The target is 7,8-dihydroneopterin aldolase from a Gammaproteobacteria bacterium, an enzyme of folate biosynthesis; the chain shown may be one domain of it. The binder is a nanobody, numbered sequentially along its chain rather than by an antibody scheme. Every structure and effect described here is a model's prediction, and none has been checked by experiment.

Target sequence: MDTIFIKGIRCQCIIGVYPWEQATTQTLVLDLECAADFSKAAQSDDLNDALDYQKITERIVEHAEASRVKLIETLITQLADILEQEFELNWLRLSLDKGAILQQAKHVGLIIERGSR

Starting binder sequence: QVQLVESGGGVVQPGRSLRLSCAASGSTSRIYVTGWYRQAPGKQRELVASIYILDGHANYADSVKGRFTISRDNSKNTMYLQMNSLKPEDTAVYYCYAEEAYKGGRFSSEDDQYWGQGTQVTVSS

Computed backbone of the complex, before any changes:
Amino acid sequence: MDTIFIKGIRCQCIIGVYPWEQATTQTLVLDLECAADFSKAAQSDDLNDALDYQKITERIVEHAEASRVKLIETLITQLADILEQEFELNWLRLSLDKGAILQQAKHVGLIIERGSR
Amino acid sequence: QVQLVESGGGVVQPGRSLRLSCAASGSTSRIYVTGWYRQAPGKQRELVASIYILDGHANYADSVKGRFTISRDNSKNTMYLQMNSLKPEDTAVYYCYAEEAYKGGRFSSEDDQYWGQGTQVTVSS
């Protein structure tokens, strides 16, 4: 199954358990991969046969930037639910990167996967 | 097979309030977003407000921000638009709309959209 990706989605989020985290934004970076059969779009050259990656991206940013949840586990789970239910994707993999929040690590983040290929 | 019925329109003086209602019936399980459009005479239909079903996130046109509030009552399958501080430029026919989830993330089509008949709101002294 062919894959479409949207990588490097930057969201200015209020997230975390500490008061200072709830008082300022942090940049989260999300990457989405989803299964898509774009053979029909390639044959028809019809927009209605193509994935609306702009709307998907806008929806991700809208939810993430409005969120005040404490845990990145909660946020990525909510985003996966939205993508699965509102866009009816057969398979998706979503990563959330919180960046270098540890001195010993360049990146800390989560990956969630839904559906089947 | 979703049916939308608006109510609550009328004639009011500037600065007053109205509350519009939109009752949905039929097969509503795939509706992911619902909202209000309006159309003044001689103008194109424009989005006023929308609300996502799953997370309750609302969007507003700049012209109504801070004055209008969209909300839903899931138990009654009813959406509301609270319109405060009404201005003559808010005069229009207001249409309730709803949209079904995208099929495989594709662009939406007219077959996925449902519209009410419209309710008139007139703001004049």

The modelled site spans target helix residues N48, D49, K55, R59, E62, H63, D81, I82, Q85, E86 and F87, and loop residues A50, L51, D52, E88 and L89. It is rich in acids, with K55 and R59 as basic exceptions and small greasy patches at L51, I82 and F87.

In the starting pose, CDR1 of the binder places R30 in a salt bridge with target E88 and Y32 against E86. CDR2 lays Y52 on R59 and E86, L54 on D81, I82 and Q85, and H57 on E62, while D55 forms a salt bridge with R59 and a hydrogen bond to H63. In CDR3, A101 rests on E86 and E88, Y102 lies on K55 and hydrogen-bonds to it, and the backbones of Y102, G104 and G105 pair with those of E86, F87 and D52. R106 sits on D49, though near the like-charged K40, and F107 lies against L47, L51 and D52.

Each design below alters the template, meaning the best design so far. The first template is the starting binder.

## K103→H

K103 sits in CDR3 and only grazes target F87 and E88. With histidine there, the modelled interface is essentially unchanged, and the template stays as it was. H103 grazes the same two residues. A side chain with so little contact probably has little to lose when it is replaced.

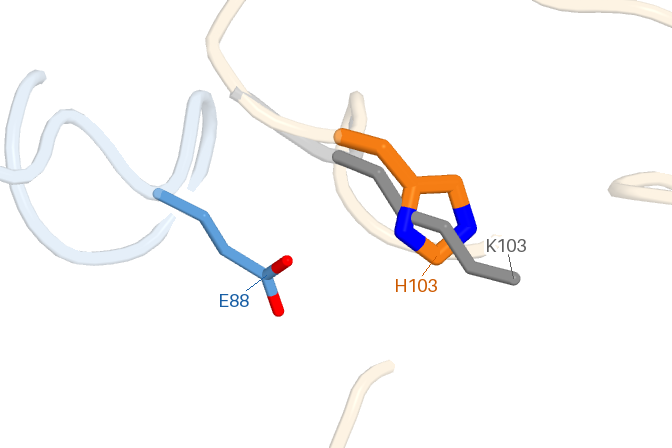
Close-up of K103→H beside target E88, with the old side chain in gray, the new one in orange and the target in blue. Throughout, dashed lines are the polar contacts of just the one model drawn; a bond that most other predictions lack is treated as absent in the text.

## Y52→V

Y52, in CDR2, lies across target R59 and E86. The substitution makes the modelled interface deteriorate sharply, so Y52 is kept. The model no longer settles on a reliable placement, which leaves no new contacts to read. Valine is smaller and has no polar group to offer the charged residues here, a likely reason for the loss.

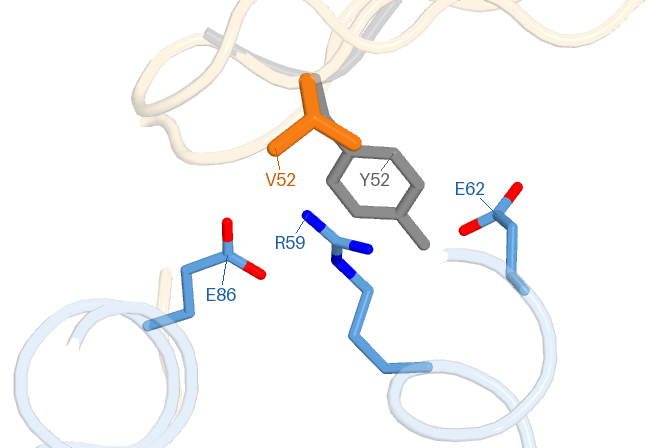
Close-up of Y52→V with target R59, E62 and E86.

## F107→I

F107, near the end of CDR3, lies against target L47, L51 and D52. Isoleucine leaves the modelled interface about level, and the template does not change. I107 still covers L47 and D52, and its backbone hydrogen-bonds to that of A50, though contact with L51 is lost. One greasy side chain seems able to stand in for another.

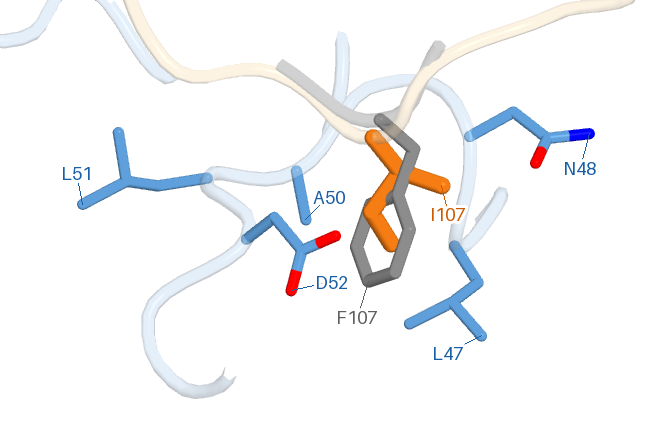
Close-up of F107→I with target L47, N48, A50, L51 and D52.

## Y32→S/Y52→H/G105→P

Y32 covers target E86, Y52 covers R59 and E86, and the backbone of G105 pairs with D52 and F87. With all three substitutions, the modelled interface deteriorates, and none is carried forward. S32 merely brushes E86. H52 rests on R59 and hydrogen-bonds to it and to E62. P105 lies on A50, its backbone now bonded to L51 instead. Proline has no backbone N–H, which may explain the altered pairing, but the three effects cannot be separated.

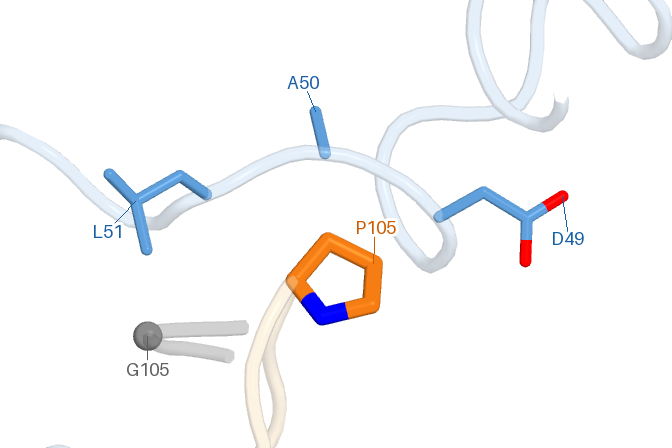
Close-up of G105→P with target D49, A50 and L51, the old binder laid onto the new pose.

## Y52→P/N59→F/G105→A

Y52 and G105 hold the contacts just described, while N59, also in CDR2, only skims target E62. This combination costs the modelled interface heavily, and the template stands. No dependable pose emerges, so the contacts cannot say which substitution matters most. Proline does remove the aromatic ring at 52, a plausible part of the loss.

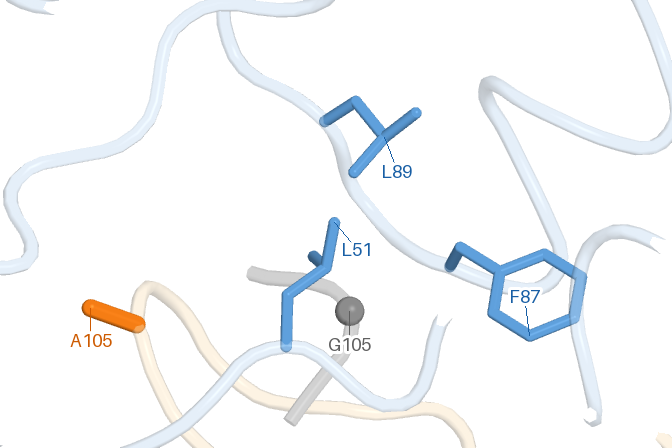
Close-up of G105→A with target L51, F87 and L89, the variant laid onto the earlier design's pose.

## F107→L

F107 again starts against target L47, L51 and D52. Leucine brings no real change to the modelled interface, and F107 remains. L107 lies on L47, N48 and D52, with a backbone hydrogen bond to A50, while R106 moves out of K40's neighborhood. As with isoleucine, a greasy side chain of moderate size appears to be an adequate substitute.

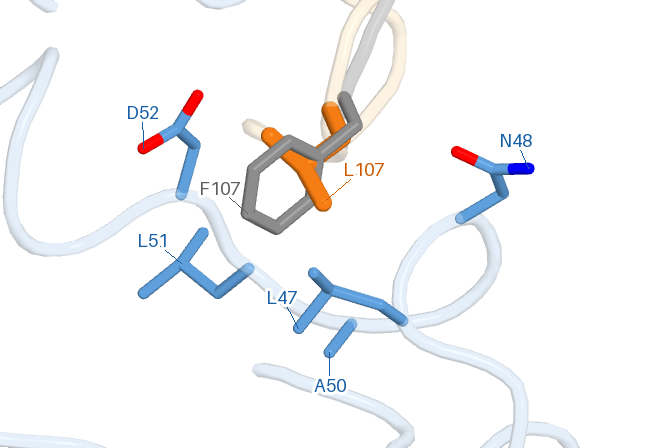
Close-up of F107→L with target L47, N48, A50, L51 and D52.

## Y52→H

Here Y52, resting on target R59 and E86, is replaced alone. The modelled interface holds level, and tyrosine stays in the template. H52 keeps its place on R59 and hydrogen-bonds to both R59 and E86. Histidine is aromatic and polar, as tyrosine is, which probably lets it serve where valine does not.

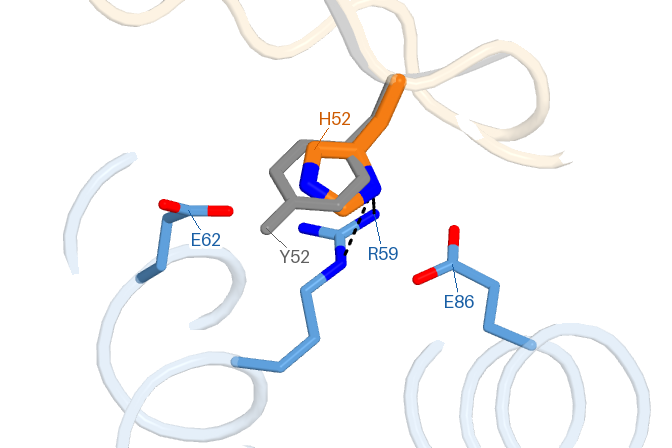
Close-up of Y52→H with target R59, E62 and E86.

## H57→D

H57, in CDR2, lies against target E62. Aspartate makes the modelled interface deteriorate sharply, and H57 is retained. The complex has no trustworthy pose to inspect. The likely problem is charge: aspartate would bring a negative group toward the negative E62.

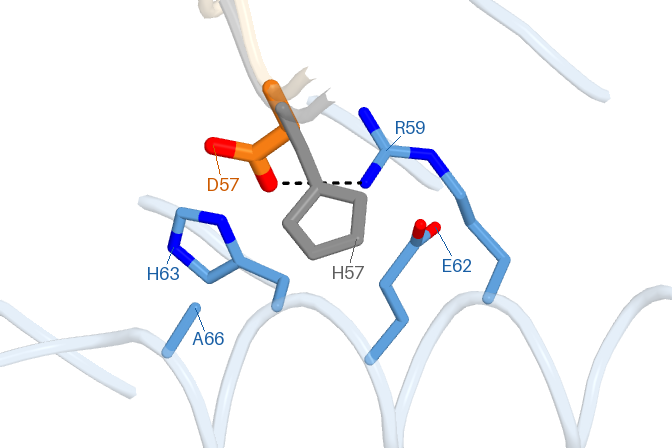
Close-up of H57→D with target R59, E62, H63 and A66.

## L54→I

L54, in CDR2, rests on target D81, I82 and Q85. The modelled interface neither gains nor loses appreciably with isoleucine, and L54 stays. I54 keeps I82 and Q85 and exchanges D81 for E86. The two side chains are similar in size and equally greasy, which fits the small effect.

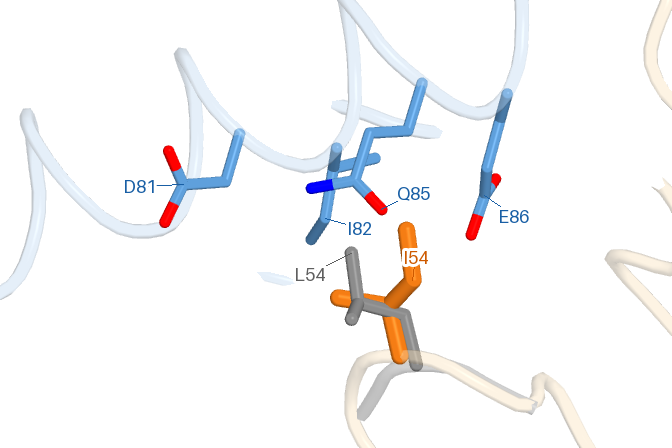
Close-up of L54→I with target D81, I82, Q85 and E86.

## H57→Y/R106→G/F107→R

H57 touches target E62, R106 lies on D49 near K40, and F107 covers L47, L51 and D52. Together these substitutions improve the modelled interface, and all three enter the template. Y57 reaches A66 as well as E62. G106 hardly touches A50 and D52. R107 forms a salt bridge with D52, hydrogen-bonds to the backbone of L47 and rests on L47, N48 and D52. Opposite charges at R107 and D52 offer a plausible reason, though the shares of the three are not separated.

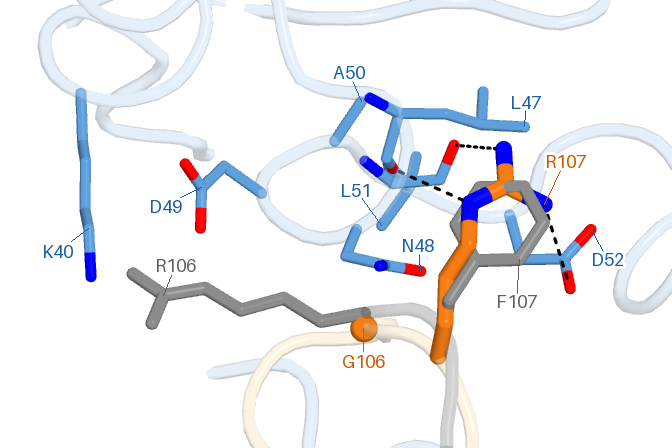
Close-up of F107→R and R106→G with target K40, L47, N48, D49, A50, L51 and D52.

## Y57→H/R107→I/Q113→D

In the new template, Y57 covers target E62 and A66, R107 is bonded to D52 and L47, and Q113 has no steady contact. The modelled interface deteriorates with this set, and the template is kept. H57 retains only E62, I107 grazes N48 and A50, and D113 touches nothing steadily. Losing the positive charge at 107 may contribute, but the design does not isolate it.

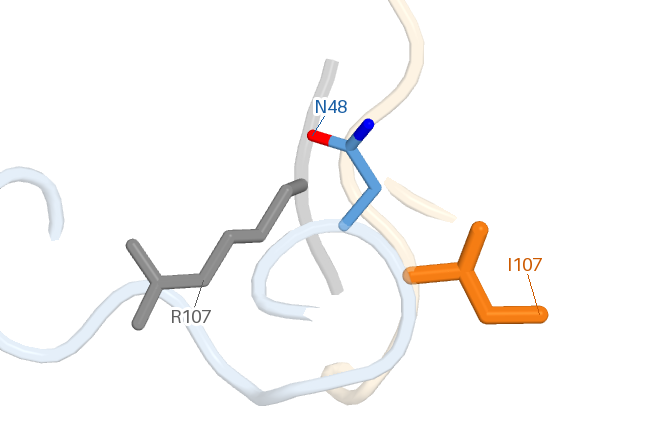
Close-up of R107→I with target N48, the old binder laid onto the new pose.

## Y52→Q/D55→W/G105→V

Y52 lies on target R59 and E86, D55 forms a salt bridge with R59 and a hydrogen bond to H63, and G105 pairs through its backbone with D52 and F87. The modelled interface deteriorates severely, and nothing is carried forward. No credible pose remains to show contacts. Tryptophan cannot replace the charge of D55 opposite R59, one likely cost among three changes.

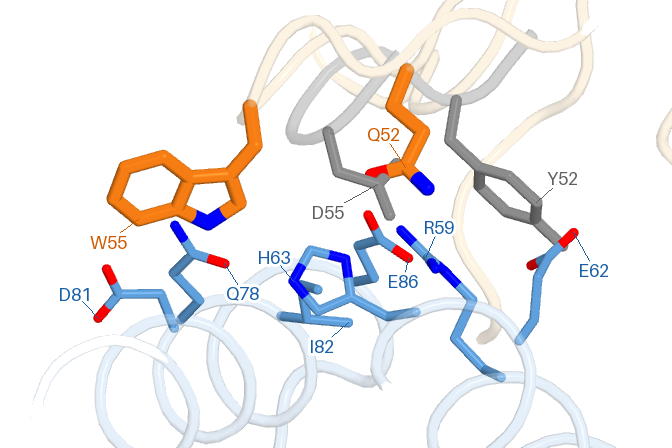
Close-up of D55→W and Y52→Q with target R59, E62, H63, Q78, D81, I82 and E86.

## G106→R

G106, in CDR3, scarcely meets target A50 and D52. Restoring arginine improves the modelled interface, and R106 joins Y57 and R107 in the template. R106 lies on D49 again, and Y102 now also touches D52, while D55 loses contact with I82. Arginine's length and its charge, opposite to that of D49, probably help. The earlier gain therefore did not depend on glycine.

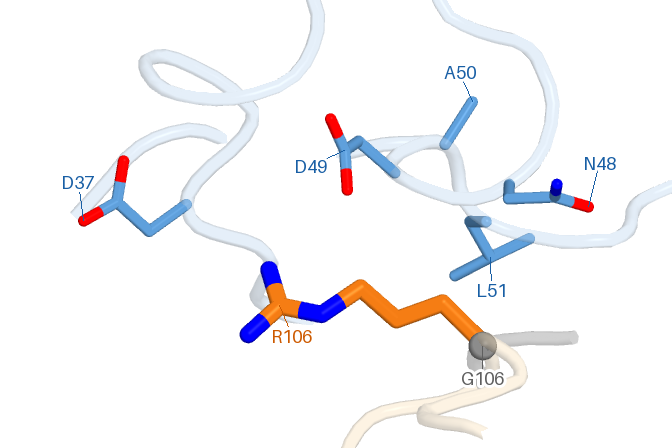
Close-up of G106→R with target D37, N48, D49, A50 and L51.

## R30→G/D55→L/R107→Q

R30 forms a salt bridge with target E88, and D55 forms one with R59 and a hydrogen bond to H63. R107, in the current template pose, only skims N48 and D52. The triple substitution sharply worsens the modelled interface, and all three residues stay. The model offers no firm pose. Three charged side chains vanish at once, two of them from salt bridges, which likely explains much of the damage without ranking the three.

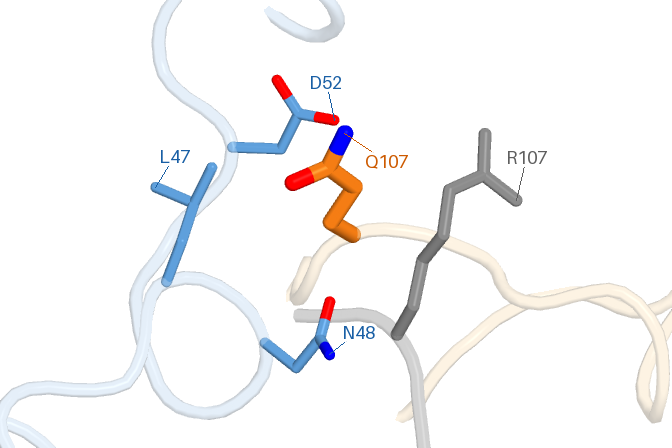
Close-up of R107→Q with target L47, N48 and D52.

## Y57→Q/Y102→E/R106→K

Y57 covers target E62 and A66, R106 lies on D49, and Y102 touches D52, K55 and F87 while its backbone pairs with E86. With these changes the modelled interface deteriorates, and the template is unchanged. Q57 keeps E62 but not A66, and K106 keeps D49. E102 only brushes F87 and E88, and G104 loses its backbone bond to F87. New contacts to K55 from Y32 and from the binder's own E99 do not make up the difference. Loss of the aromatic ring at 102 is a reasonable suspect, not a proven one.

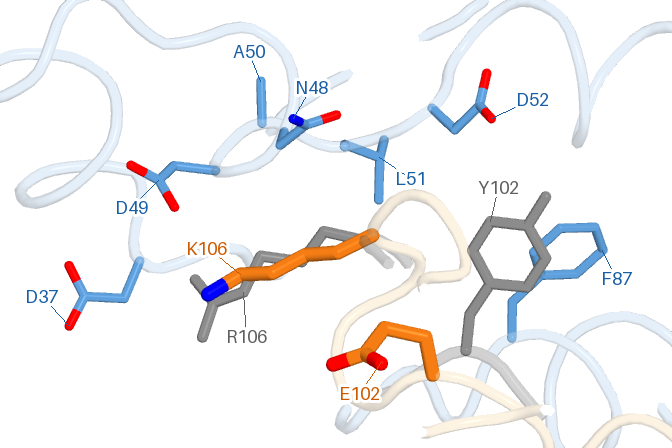
Close-up of R106→K and Y102→E with target D37, N48, D49, A50, L51, D52 and F87.

## Y32→F/G104→D/G105→E

Y32 lies on target E86, while the backbones of G104 and G105 pair with F87, and G105 also with D52. The modelled interface deteriorates greatly, and the template stands. F32 still covers E86, but D104 has no steady contact. E105 hydrogen-bonds to N90, through both its side chain and its backbone, in place of the former pairing. Adding two negative charges to an acidic site is a likely handicap.

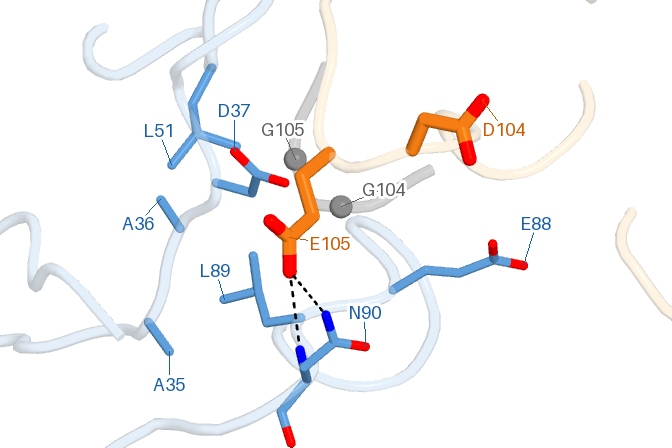
Close-up of G105→E and G104→D with target A35, A36, D37, L51, E88, L89 and N90.

## Y32→K/L54→D/Y102→W

Y32 rests on target E86, L54 on D81, I82 and Q85, and Y102 on D52, K55 and F87. This trio brings a severe decline in the modelled interface, so none is adopted. K32 touches Q85 and E86, and W102 preserves every contact of Y102, including the backbone bond to E86. D54 gives up its greasy contacts and sits near the like-charged E86, which makes it the likeliest culprit, though it is not isolated.

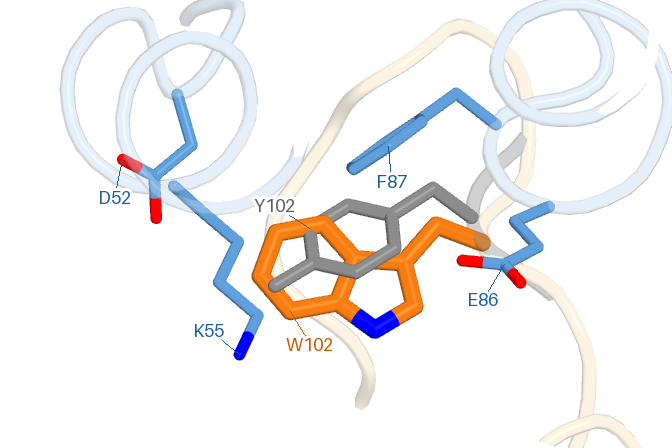
Close-up of Y102→W with target D52, K55, E86 and F87.

## R107→F

R107 grazes target N48 and D52 in the template. Phenylalanine alone makes the modelled interface deteriorate sharply, and R107 is retained. F107 lies on L47 and D52, with a backbone bond to A50, while Y102 loses D52. These contacts look no poorer than arginine's, so they do not explain the size of the drop. Loss of a positive charge near acidic D49 and D52 is a possible reason.

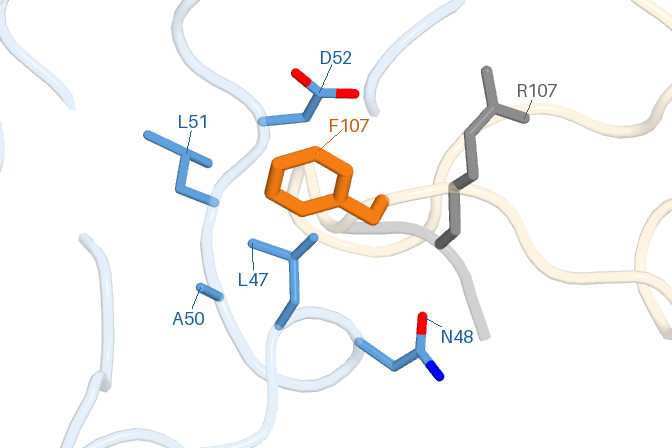
Close-up of R107→F with target L47, N48, A50, L51 and D52.

## The resulting design

The best design overall is the template reached with G106→R. It differs from the starting binder only by H57→Y and F107→R, and its modelled interface is far better, though the model's confidence in it is moderate.

Final binder sequence: QVQLVESGGGVVQPGRSLRLSCAASGSTSRIYVTGWYRQAPGKQRELVASIYILDGYANYADSVKGRFTISRDNSKNTMYLQMNSLKPEDTAVYYCYAEEAYKGGRRSSEDDQYWGQGTQVTVSS

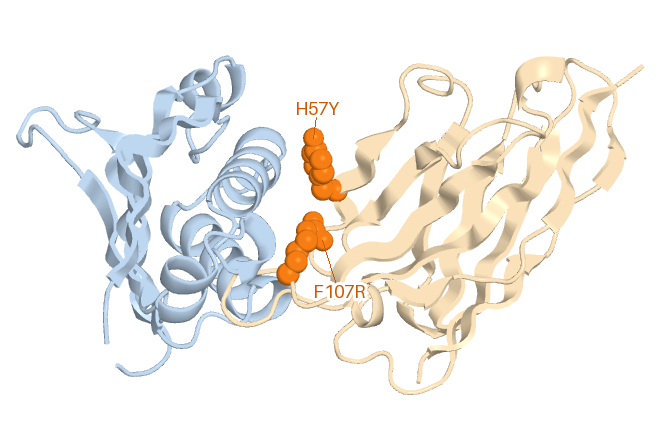
The whole final complex, with the target in pale blue, the binder in pale orange and the side chains that differ from the start as orange spheres.

## What this target wants from a binder

The predictions favor a positive side chain at 107, beside target D49 and D52. Replacing R107 with phenylalanine alone is costly, and isoleucine and glutamine also fare worse, though in company. Greasy residues there are interchangeable with one another, but fall short of arginine in the later template. At 106, arginine on D49 is favored over glycine; lysine keeps that contact, but its own effect is unresolved.

Position 52 needs a polar aromatic side chain against R59: tyrosine and histidine serve, and valine does not. At 57, facing E62, a negative charge is to be avoided. Tyrosine also reaches A66, but its separate benefit is unproven. Position 54 suits a branched greasy residue over I82 and Q85, and aspartate there is suspect.

R30 and D55 are best kept for their salt bridges with E88 and R59, and Y102 for its broad aromatic contact; tryptophan preserves that contact, but its effect is not isolated. G104 and G105 are best left as glycine, since every design that changes either one scores worse, always alongside other substitutions. Across the site, the predictions favor positive charge near the target's acids, and advise against adding negative charge unless, like D55, it meets a basic partner.